# Rebuilding a nanobody loop against the immunity protein Imm1

The target is Imm1, an immunity protein from the bacterium Streptoalloteichus; the chain used here may be one domain of it. Immunity proteins protect bacteria from toxins, often ones made by their own kind.

Target, Imm1: MTYALDVYYYRHDDADSDEPTIVRTRAELDSLIDYIASHEQPNPPVLYARERPRRGRRQRPDHQLTFDLSAAADVGALAYLGEDPDEPGENATGAWVTHTELPVGDAPPLYLDKHVPYQFPTSSALPLERVRAALHEFMTTGQRPRCVQWQDWVRS

Starting binder, a nanobody: DVQLVESGGGLVNPGGSLRLSCAASGRYVSSNSMGWFRQAPGKEREFVVAINSRGSKNDAVSLEGRFTISRDNAKNTVYLQINSLRPEDTAVYYCASSEFQHWMVFFNTKFVDYWGQGTLVTVSS

Computed backbone of the complex, before any changes:
């Protein structure tokens, strides 16, 4: 079972659109990742799994996945906002960023937000192939990917 | 519907301090994430600082710790203490809130549920 993804990112030919791109297949996801890797993003892309339930009075998504990457350095990092897997329940919301004990040396800064700015910790930077695998798992499960390690997000 | 009302803006000298308030209706502040944003003339709105319902705080690194958020649940009010004011801090300051319990939501304004109307802070140059 897979999820369709709403993806918010910057496109050269439609920079002002507030409408997401809907990704329904693995091939479409790979094409979108390749586009993002080859086109500078003024802010990191944001993804939602469409079939997940909505929450609150405003019927918002109950989760959010975002990522930043550097194709030149072959690295990326992900952030996940959603239900805490260790304390499931209505009010158990957490935020995590990727983690590795073997960080890529000399990796460029990766950002949660480029305008503030807010950087990922250096320990969040993974080889880009791991980021791609995580994005594919997210499409498959609609949940925080397990194929990568996570740490609680604190200050960068 | 919740209303957020900011107050405390004004004219201050460089190096001075100012405390902004954001009053909310009901018992909203104790149950939600609250944050402050600012918008300088001709610039995009930017994140300043936030606090979640459990008291965990985060601030923009570029502001060098000069901005401190606090919460008074009994008064249903959030405060922004601004110290060592500089001319570049001149902006309209907005209170914001979200039902998500983590301040990271304020990096995606689609998760912001309510905005105040703003209060102007002017730092003389």
């Amino acid at each position: 079972m897979t999820y369709a993804l709403d993806v918010y990112y910057y496109r050269h030919d439609d920079a002002d659109s507030d409408e997401p791109t809907i990704v329904r297949t693995r091939a479409e996801l790979d094409s979108l990742i390749d586009y993002i890797a080859s086109h500078e993003q003024p802010n990191p892309p944001v993804l939602y799994a469409r079939e997940r339930p909505r929450r609150g009075r405003r019927q918002r998504p109950d989760h959010q996945l975002t990522f930043d990457l550097s194709a030149a350095a072959d690295v990326g990092a992900l952030a996940y906002l959603g239900e805490d897997p260790d304390e499931p329940g209505e009010n158990a919301t957490g935020a995590w960023v990727t983690h590795t004990e073997l960080p890529v040396g000399d990796a460029p800064p990766l950002y949660l937000d480029k305008h503030v700015p807010y950087q990922f910790p250096t320990s969040s930077a993974l080889p880009l192939e791991r980021v791609r695998a995580a994005l594919h798992e997210f499409m498959t499960t609609g949940q925080r990917p397990r194929c990568v390690q996570w740490q609680d997000w604190v200050r960068s | 519907d919740v209303q957020l009302v900011e107050s405390g803006g004004g004219l201050v000298n460089p190096g001075g301090s100012l405390r902004l308030s954001c009053a909310a209706s009901g018992r909203y502040v104790s149950s939600n994430s609250m944050g402050w944003f600012r918008q300088a003339p001709g610039k995009e709105r930017e994140f300043v600082v936030a606090i979640n319902s459990r008291g965990s705080k985060n601030d923009a690194v570029s502001l060098e710790g000069r901005f401190t958020i606090s919460r008074d649940n009994a008064k249903n009010t959030v405060y922004l203490q601004i110290n060592s004011l500089r001319p570049e801090d001149t902006a309209v300051y907005y209170c914001a809130s979200s039902e998500f319990q983590h301040w990271m939501v304020f990096f995606n304004t689609k998760f912001v549920d309510y905005w105040g109307q703003g209060t102007l802070v002017t730092v003389s140059s």

Residues are numbered straight along each chain, not by an antibody scheme. The structures and binding effects below were all computed, never measured, so even the plausible ones remain predictions.

The site on Imm1 combines strands and loops. Its strands offer Y8, Y48, Q64, L81 and A95. The surrounding loops bring a cluster of arginines (R55, R58, R60, R155), some acids (D18, D62, D113) and a greasy, aromatic patch around V116, Y118 and W153. A nanobody meets such a surface mainly through three loops, CDR1 to CDR3. For the starting design, the model gave no dependable placement on the target, so its contacts are unknown.

## Y28K

Y28 sits in CDR1. This change swapped an aromatic side chain for a long, positively charged one; what Y28 touched could not be said. The mutant was predicted to bind about as well as the parent, which stayed in place. K28 had no reliable placement either, so the contacts cannot explain the result.

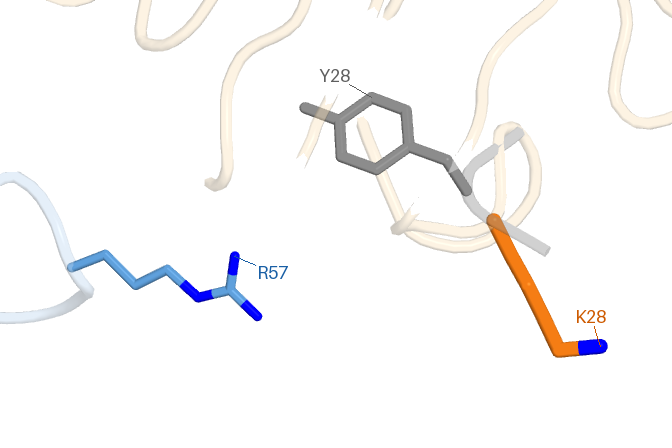
Y28K, with the old side chain in gray, the new one in orange and the target's R57 in blue. Dashes in these pictures mark polar contacts in a single prediction; only those that persist from model to model count as bonds in the text.

## K110R

Position 110 lies late in CDR3, the longest loop. Lysine and arginine are both positively charged, and K110's contacts were unknown. The model ranked this mutant higher, and R110 was carried forward in a new parent. R110 packed against the target's Y8, formed a salt bridge with its D18 and made a backbone H-bond to its R60. Arginine's broad, flat charged group probably suits an aromatic ring beside an acid.

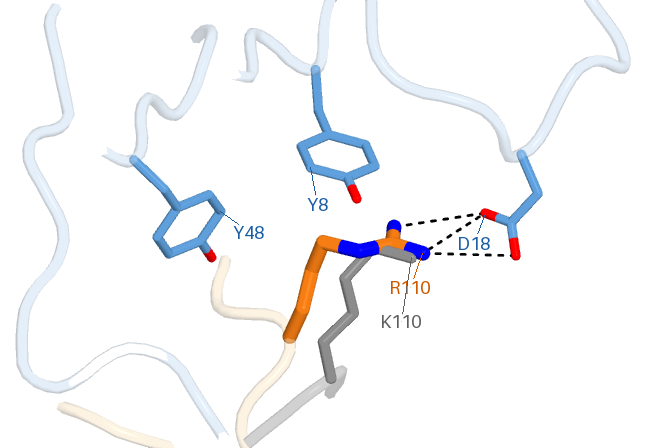
K110R beside the target's Y8, D18 and Y48.

## F107G

In the new parent, F107 in CDR3 packed against the target's V116 and Y118. Glycine removes the whole side chain. Predicted affinity decreased sharply, and the parent was kept. The mutant had no trustworthy pose, but losing a large nonpolar group from a greasy patch is a likely reason.

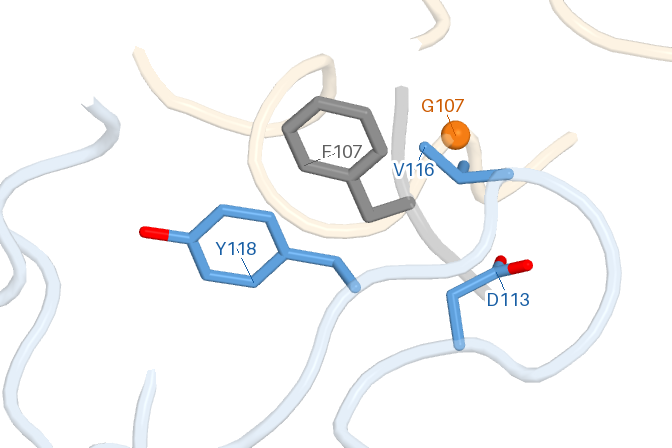
F107G near the target's D113, V116 and Y118.

## F106I + N108Y

These CDR3 neighbors differed greatly in their contacts. F106 only grazed the target's D113. N108 was busy: its side chain H-bonded to N43 and to the backbone of P44 and L112, while its own backbone H-bonded to Q64 and D113, and it also packed on D113. The double mutant was a far poorer predicted binder, so neither change was kept. No reliable pose emerged. Bulky tyrosine may not fit where the smaller asparagine did, but the pair cannot be separated.

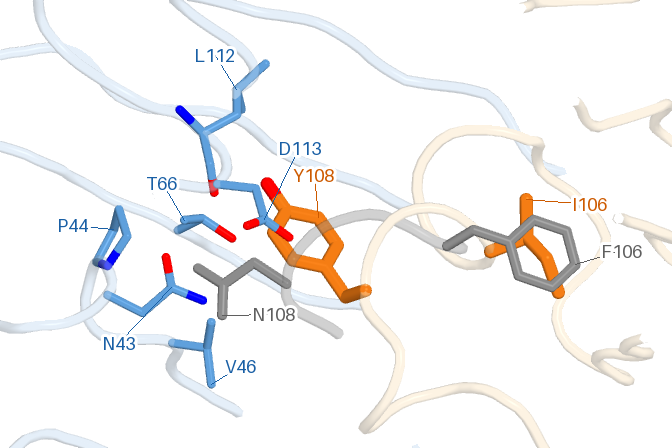
F106I and N108Y laid onto the earlier design's pose, near the target's N43, P44, V46, T66, L112 and D113.

## F106Q

Here F106 changed alone, from an aromatic ring to a polar amide. The old side chain had only that light touch on the target's D113. By the model, the mutant was much less likely to bind, and F106 stayed. Q106 had no dependable pose, and so slight a contact does not explain so large a loss.

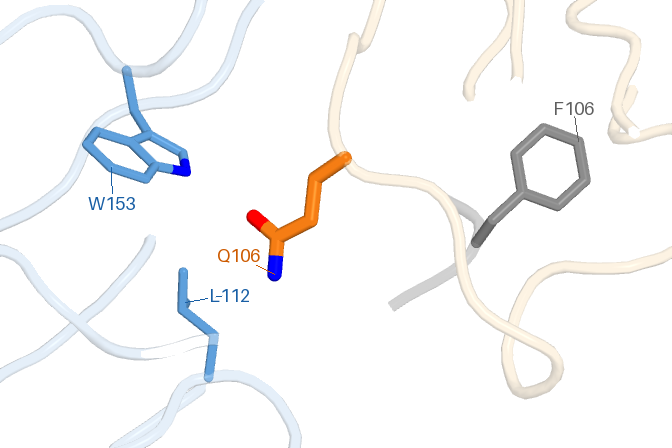
F106Q laid onto the earlier design's pose, near the target's L112 and W153.

## N32Y + M104L

N32, in CDR1, had no lasting contact with the target. M104, in CDR3, packed against the target's A95 and W153. The pair brought a predicted loss, and the parent held its place. With no confident placement for the double mutant, the contacts cannot show which change was responsible.

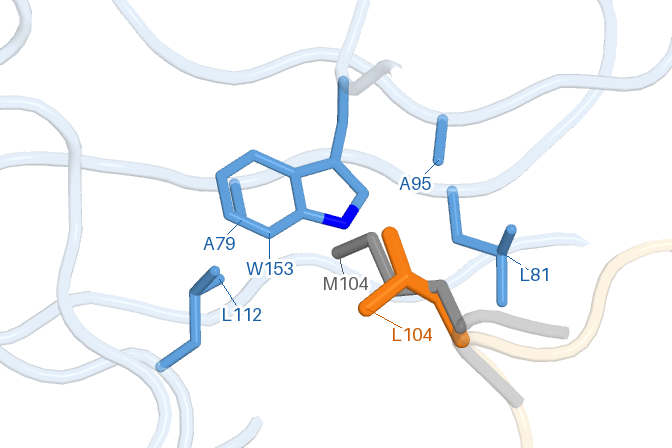
M104L near the target's A79, L81, A95, L112 and W153.

## S56L

S56, in CDR2, lightly touched the target's R155. Leucine is larger and nonpolar. This mutant ranked lower in the predictions, so serine remained. L56 held no steady contact, and F111 no longer packed on the target's L81. Two gains did not make up for this: binder D59 formed a salt bridge with R155, and N108 packed on V46. A greasy side chain is probably a poor match for a charged arginine.

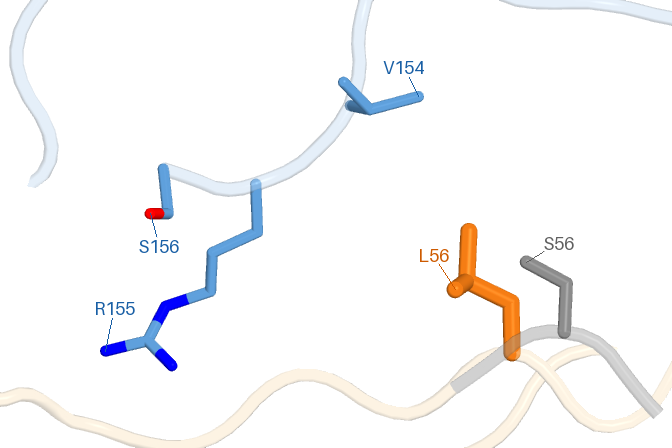
S56L near the target's V154, R155 and S156.

## F111M

F111, near the end of CDR3, packed against six target residues: Y48, R60, P61, H63, Q64 and L81. Methionine is nonpolar too, but slimmer and more flexible. The mutant was a better predicted binder, and M111 joined R110 in the parent. M111 itself packed only on P61, and R110 lost its backbone H-bond to R60. Elsewhere, F100 packed on G82, binder D113 formed a salt bridge with R55, and Y114 packed on R58. The slimmer side chain may have let its neighbors settle closer.

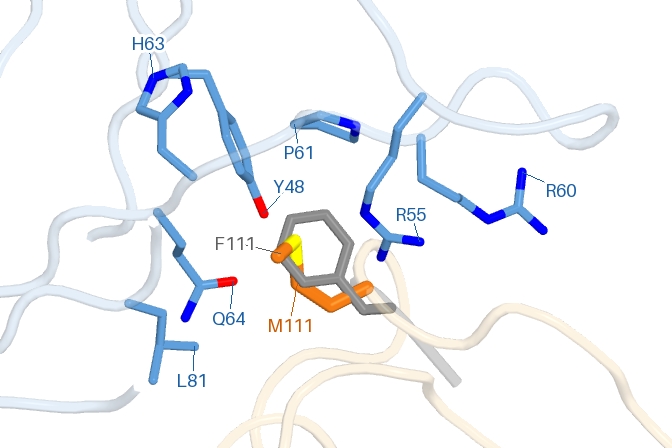
F111M near the target's Y48, R55, R60, P61, H63, Q64 and L81.

## F106Q, with M111 in place

The same change was tried in the new parent, where F106 had no steady contact with the target at all. Again there was a large predicted loss, and F106 was retained. The mutant lacked a reliable pose, and the contacts still offer no explanation.

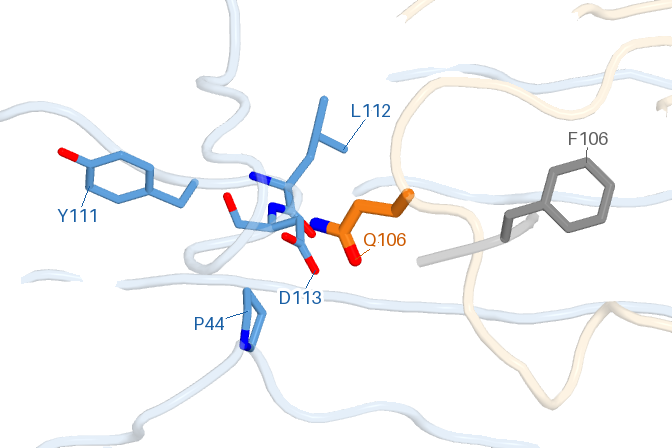
F106Q laid onto the earlier design's pose, near the target's P44, Y111, L112 and D113.

## V112Q + D113E

V112 met the target's R60 through a backbone H-bond, while binder D113 held a salt bridge with R55. The first change adds polarity; the second keeps the negative charge on a longer side chain. Predicted affinity was essentially unchanged, and the parent stayed. Q112 kept the backbone bond, but E113 packed on R58 instead of pairing with R55. Around them, contacts were traded: E44 H-bonded to Y10, F107 packed on W153 and N108 H-bonded to N43, while N108 lost Y48 and Q64, and M111 lost P61. These gains and losses may roughly cancel.

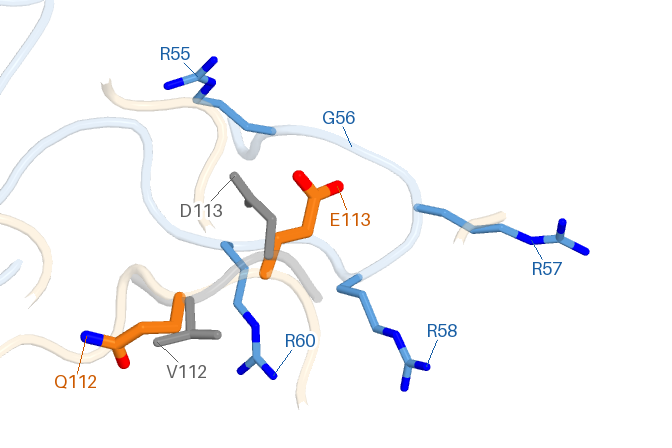
V112Q and D113E near the target's R55, G56, R57, R58 and R60.

## F107G, with M111 in place

F107 now packed against the target's D113 as well as V116 and Y118. Removing its side chain again made the mutant a far poorer predicted binder, and phenylalanine was kept. No dependable pose was found, but the likely reason is the same: glycine offers nothing to cover this patch.

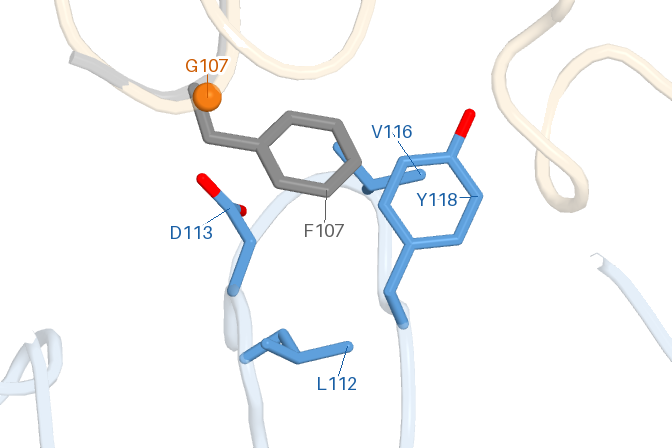
F107G near the target's L112, D113, V116 and Y118.

## V112I

This change added a little nonpolar bulk at V112, whose contact was the backbone H-bond to the target's R60. The model ranked mutant and parent about level, so valine stayed. I112 made the same bond. Since the backbone makes it, the side chain probably matters little here.

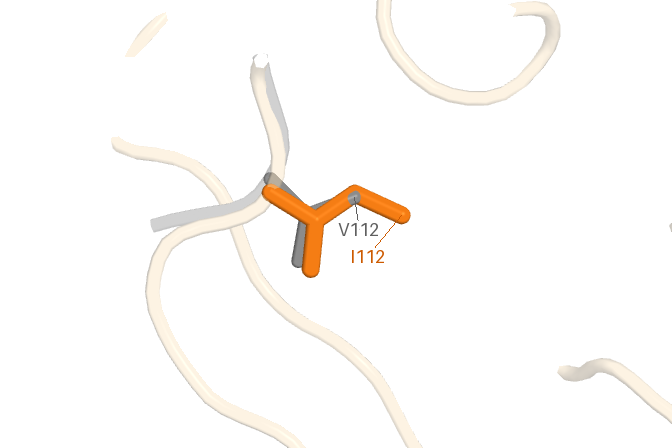
V112I, with no target residue close enough to be drawn.

## E99D + F107N

E99, early in CDR3, formed a salt bridge with the target's R55, and F107 packed on D113, V116 and Y118. One change shortened an acid; the other replaced an aromatic ring with a small polar group. Together they gave a large predicted loss and were dropped. The pose shifted: D99 paired with R60, N107 H-bonded to Q64 and binder D113 packed on R60, while F100 lost R55 and Y114 lost R58. Asparagine is probably a weak substitute for phenylalanine on a greasy patch, though E99D's share is unknown.

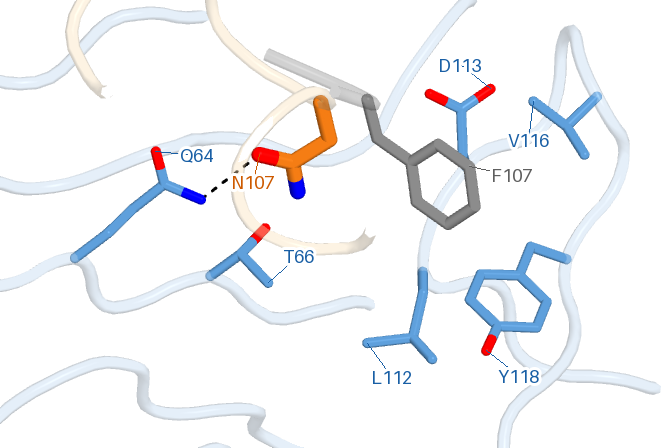
F107N near the target's Q64, T66, L112, D113, V116 and Y118.

## F100H

F100, in CDR3, packed against the target's R55, L81 and G82. Histidine is also aromatic, but smaller and more polar. The mutant was predicted to bind about as well as the parent, which was not replaced. H100 H-bonded to the backbone of P61 and packed on D62, while binder D113 lost its salt bridge with R55. New polar contacts may have offset the lost ones.

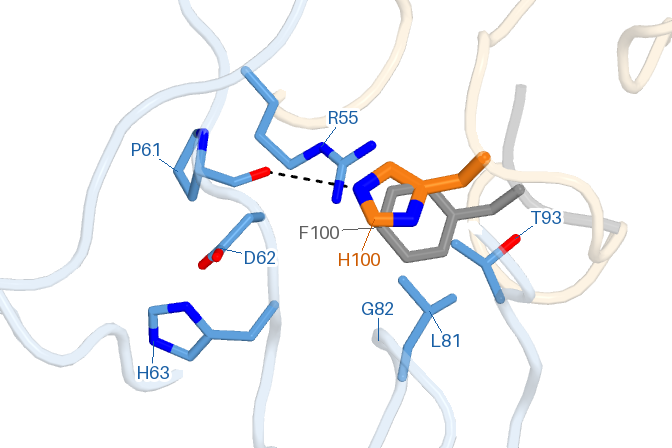
F100H near the target's R55, P61, D62, H63, L81, G82 and T93.

## V105T

V105, mid-CDR3, just reached the target's L81. Threonine is similar in size but more polar. By the model, this mutant was less likely to bind, and valine stayed. T105 kept the same light touch, and M111 even gained packing on Y48, so the contacts do not account for the loss.

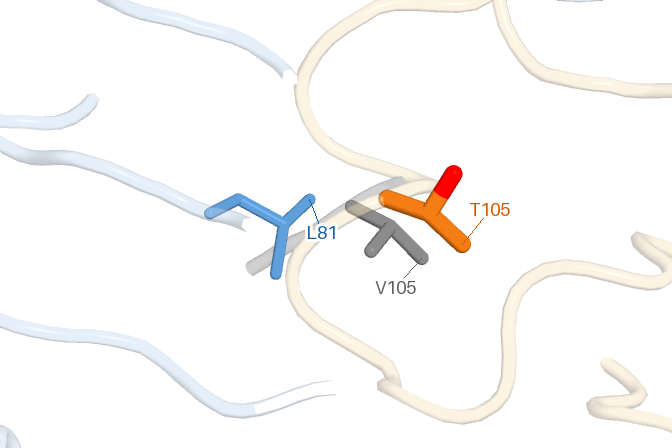
V105T near the target's L81.

## R110K + D113W

R110 packed against the target's Y8 and Y48, and binder D113 held its salt bridge with R55. The pair restored lysine at 110 and put a large, uncharged ring at 113. Predicted affinity decreased greatly, and the parent kept both residues. The mutant had no reliable pose. Losing the acid beside so many arginines may have hurt, but the two effects cannot be separated.

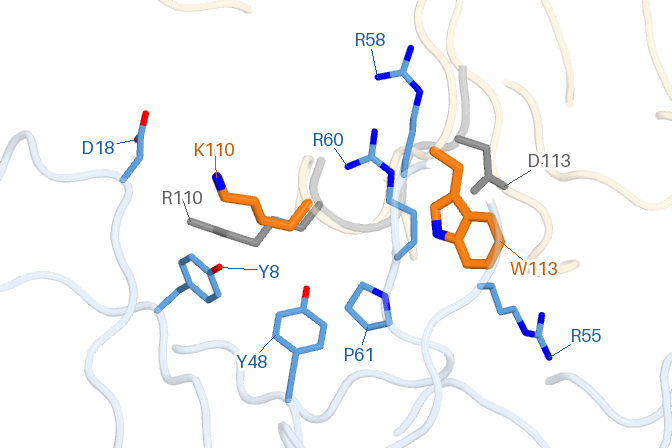
R110K and D113W near the target's Y8, D18, Y48, R55, R58, R60 and P61.

## N58A + M104L

N58, in CDR2, H-bonded to the target's R155, and M104 packed on L81, L112 and W153. Both changes gave smaller or more compact nonpolar side chains. The double mutant ranked higher in the predictions, and both were carried forward. A58 only skimmed Y118, and L104 packed on L112 alone. The listed contacts shrank, so they do not explain the gain, nor show which change produced it.

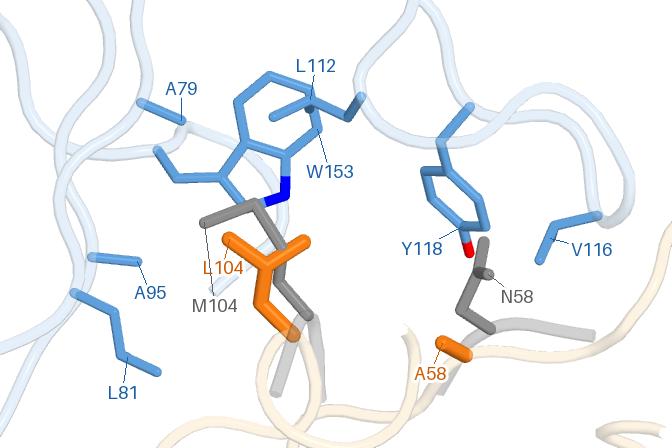
N58A and M104L near the target's A79, L81, A95, L112, V116, Y118 and W153.

## The final design

The last mutant is the best overall, with K110R, F111M, N58A and M104L. It ranks far above the starting design by prediction, on an interface modelled with moderate confidence.

Final binder: DVQLVESGGGLVNPGGSLRLSCAASGRYVSSNSMGWFRQAPGKEREFVVAINSRGSKADAVSLEGRFTISRDNAKNTVYLQINSLRPEDTAVYYCASSEFQHWLVFFNTRMVDYWGQGTLVTVSS

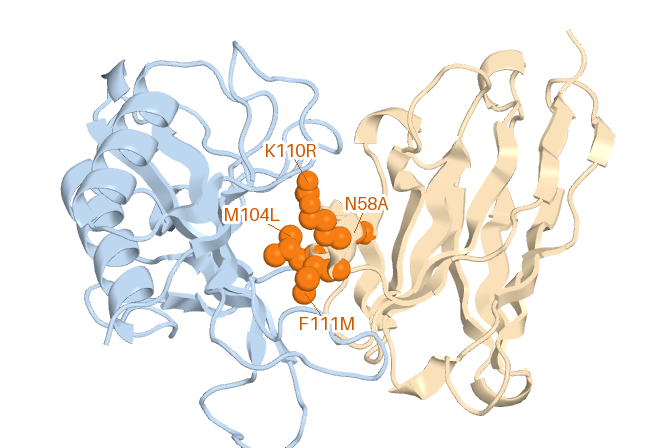
The whole final complex, with the target in pale blue, the binder in pale orange and the side chains that differ from the start as orange spheres.

## What this target wants from a binder

The predictions favor a CDR3 that does most of the work. At 107 they favor phenylalanine, against the target's V116 and Y118; glycine failed twice in the model, and asparagine fared badly alongside E99D. At 110 they favor arginine over lysine, packed on Y8. At 111, methionine beats phenylalanine despite touching less.

The arginine cluster calls for acids. In the final model, binder D113 pairs with R60; glutamate there seemed tolerable, while tryptophan appeared only in a poor pair. N108, H-bonded to Y48 and Q64, looks worth keeping, though its one replacement was tested together with F106I. Position 112 contributes a backbone bond to R60 and accepts several side chains, and position 100 took phenylalanine or histidine equally well.

In CDR2, a small polar serine at 56 is preferred to leucine near R155. A58 and L104 are favored as a pair only; M104L came with a predicted loss when joined to N32Y in an earlier parent.

Above all, the predictions advise against stripping the ring from F107 or placing glutamine at 106. They also favor valine over threonine at 105. At 105 and 106, contacts with the target do not reveal why.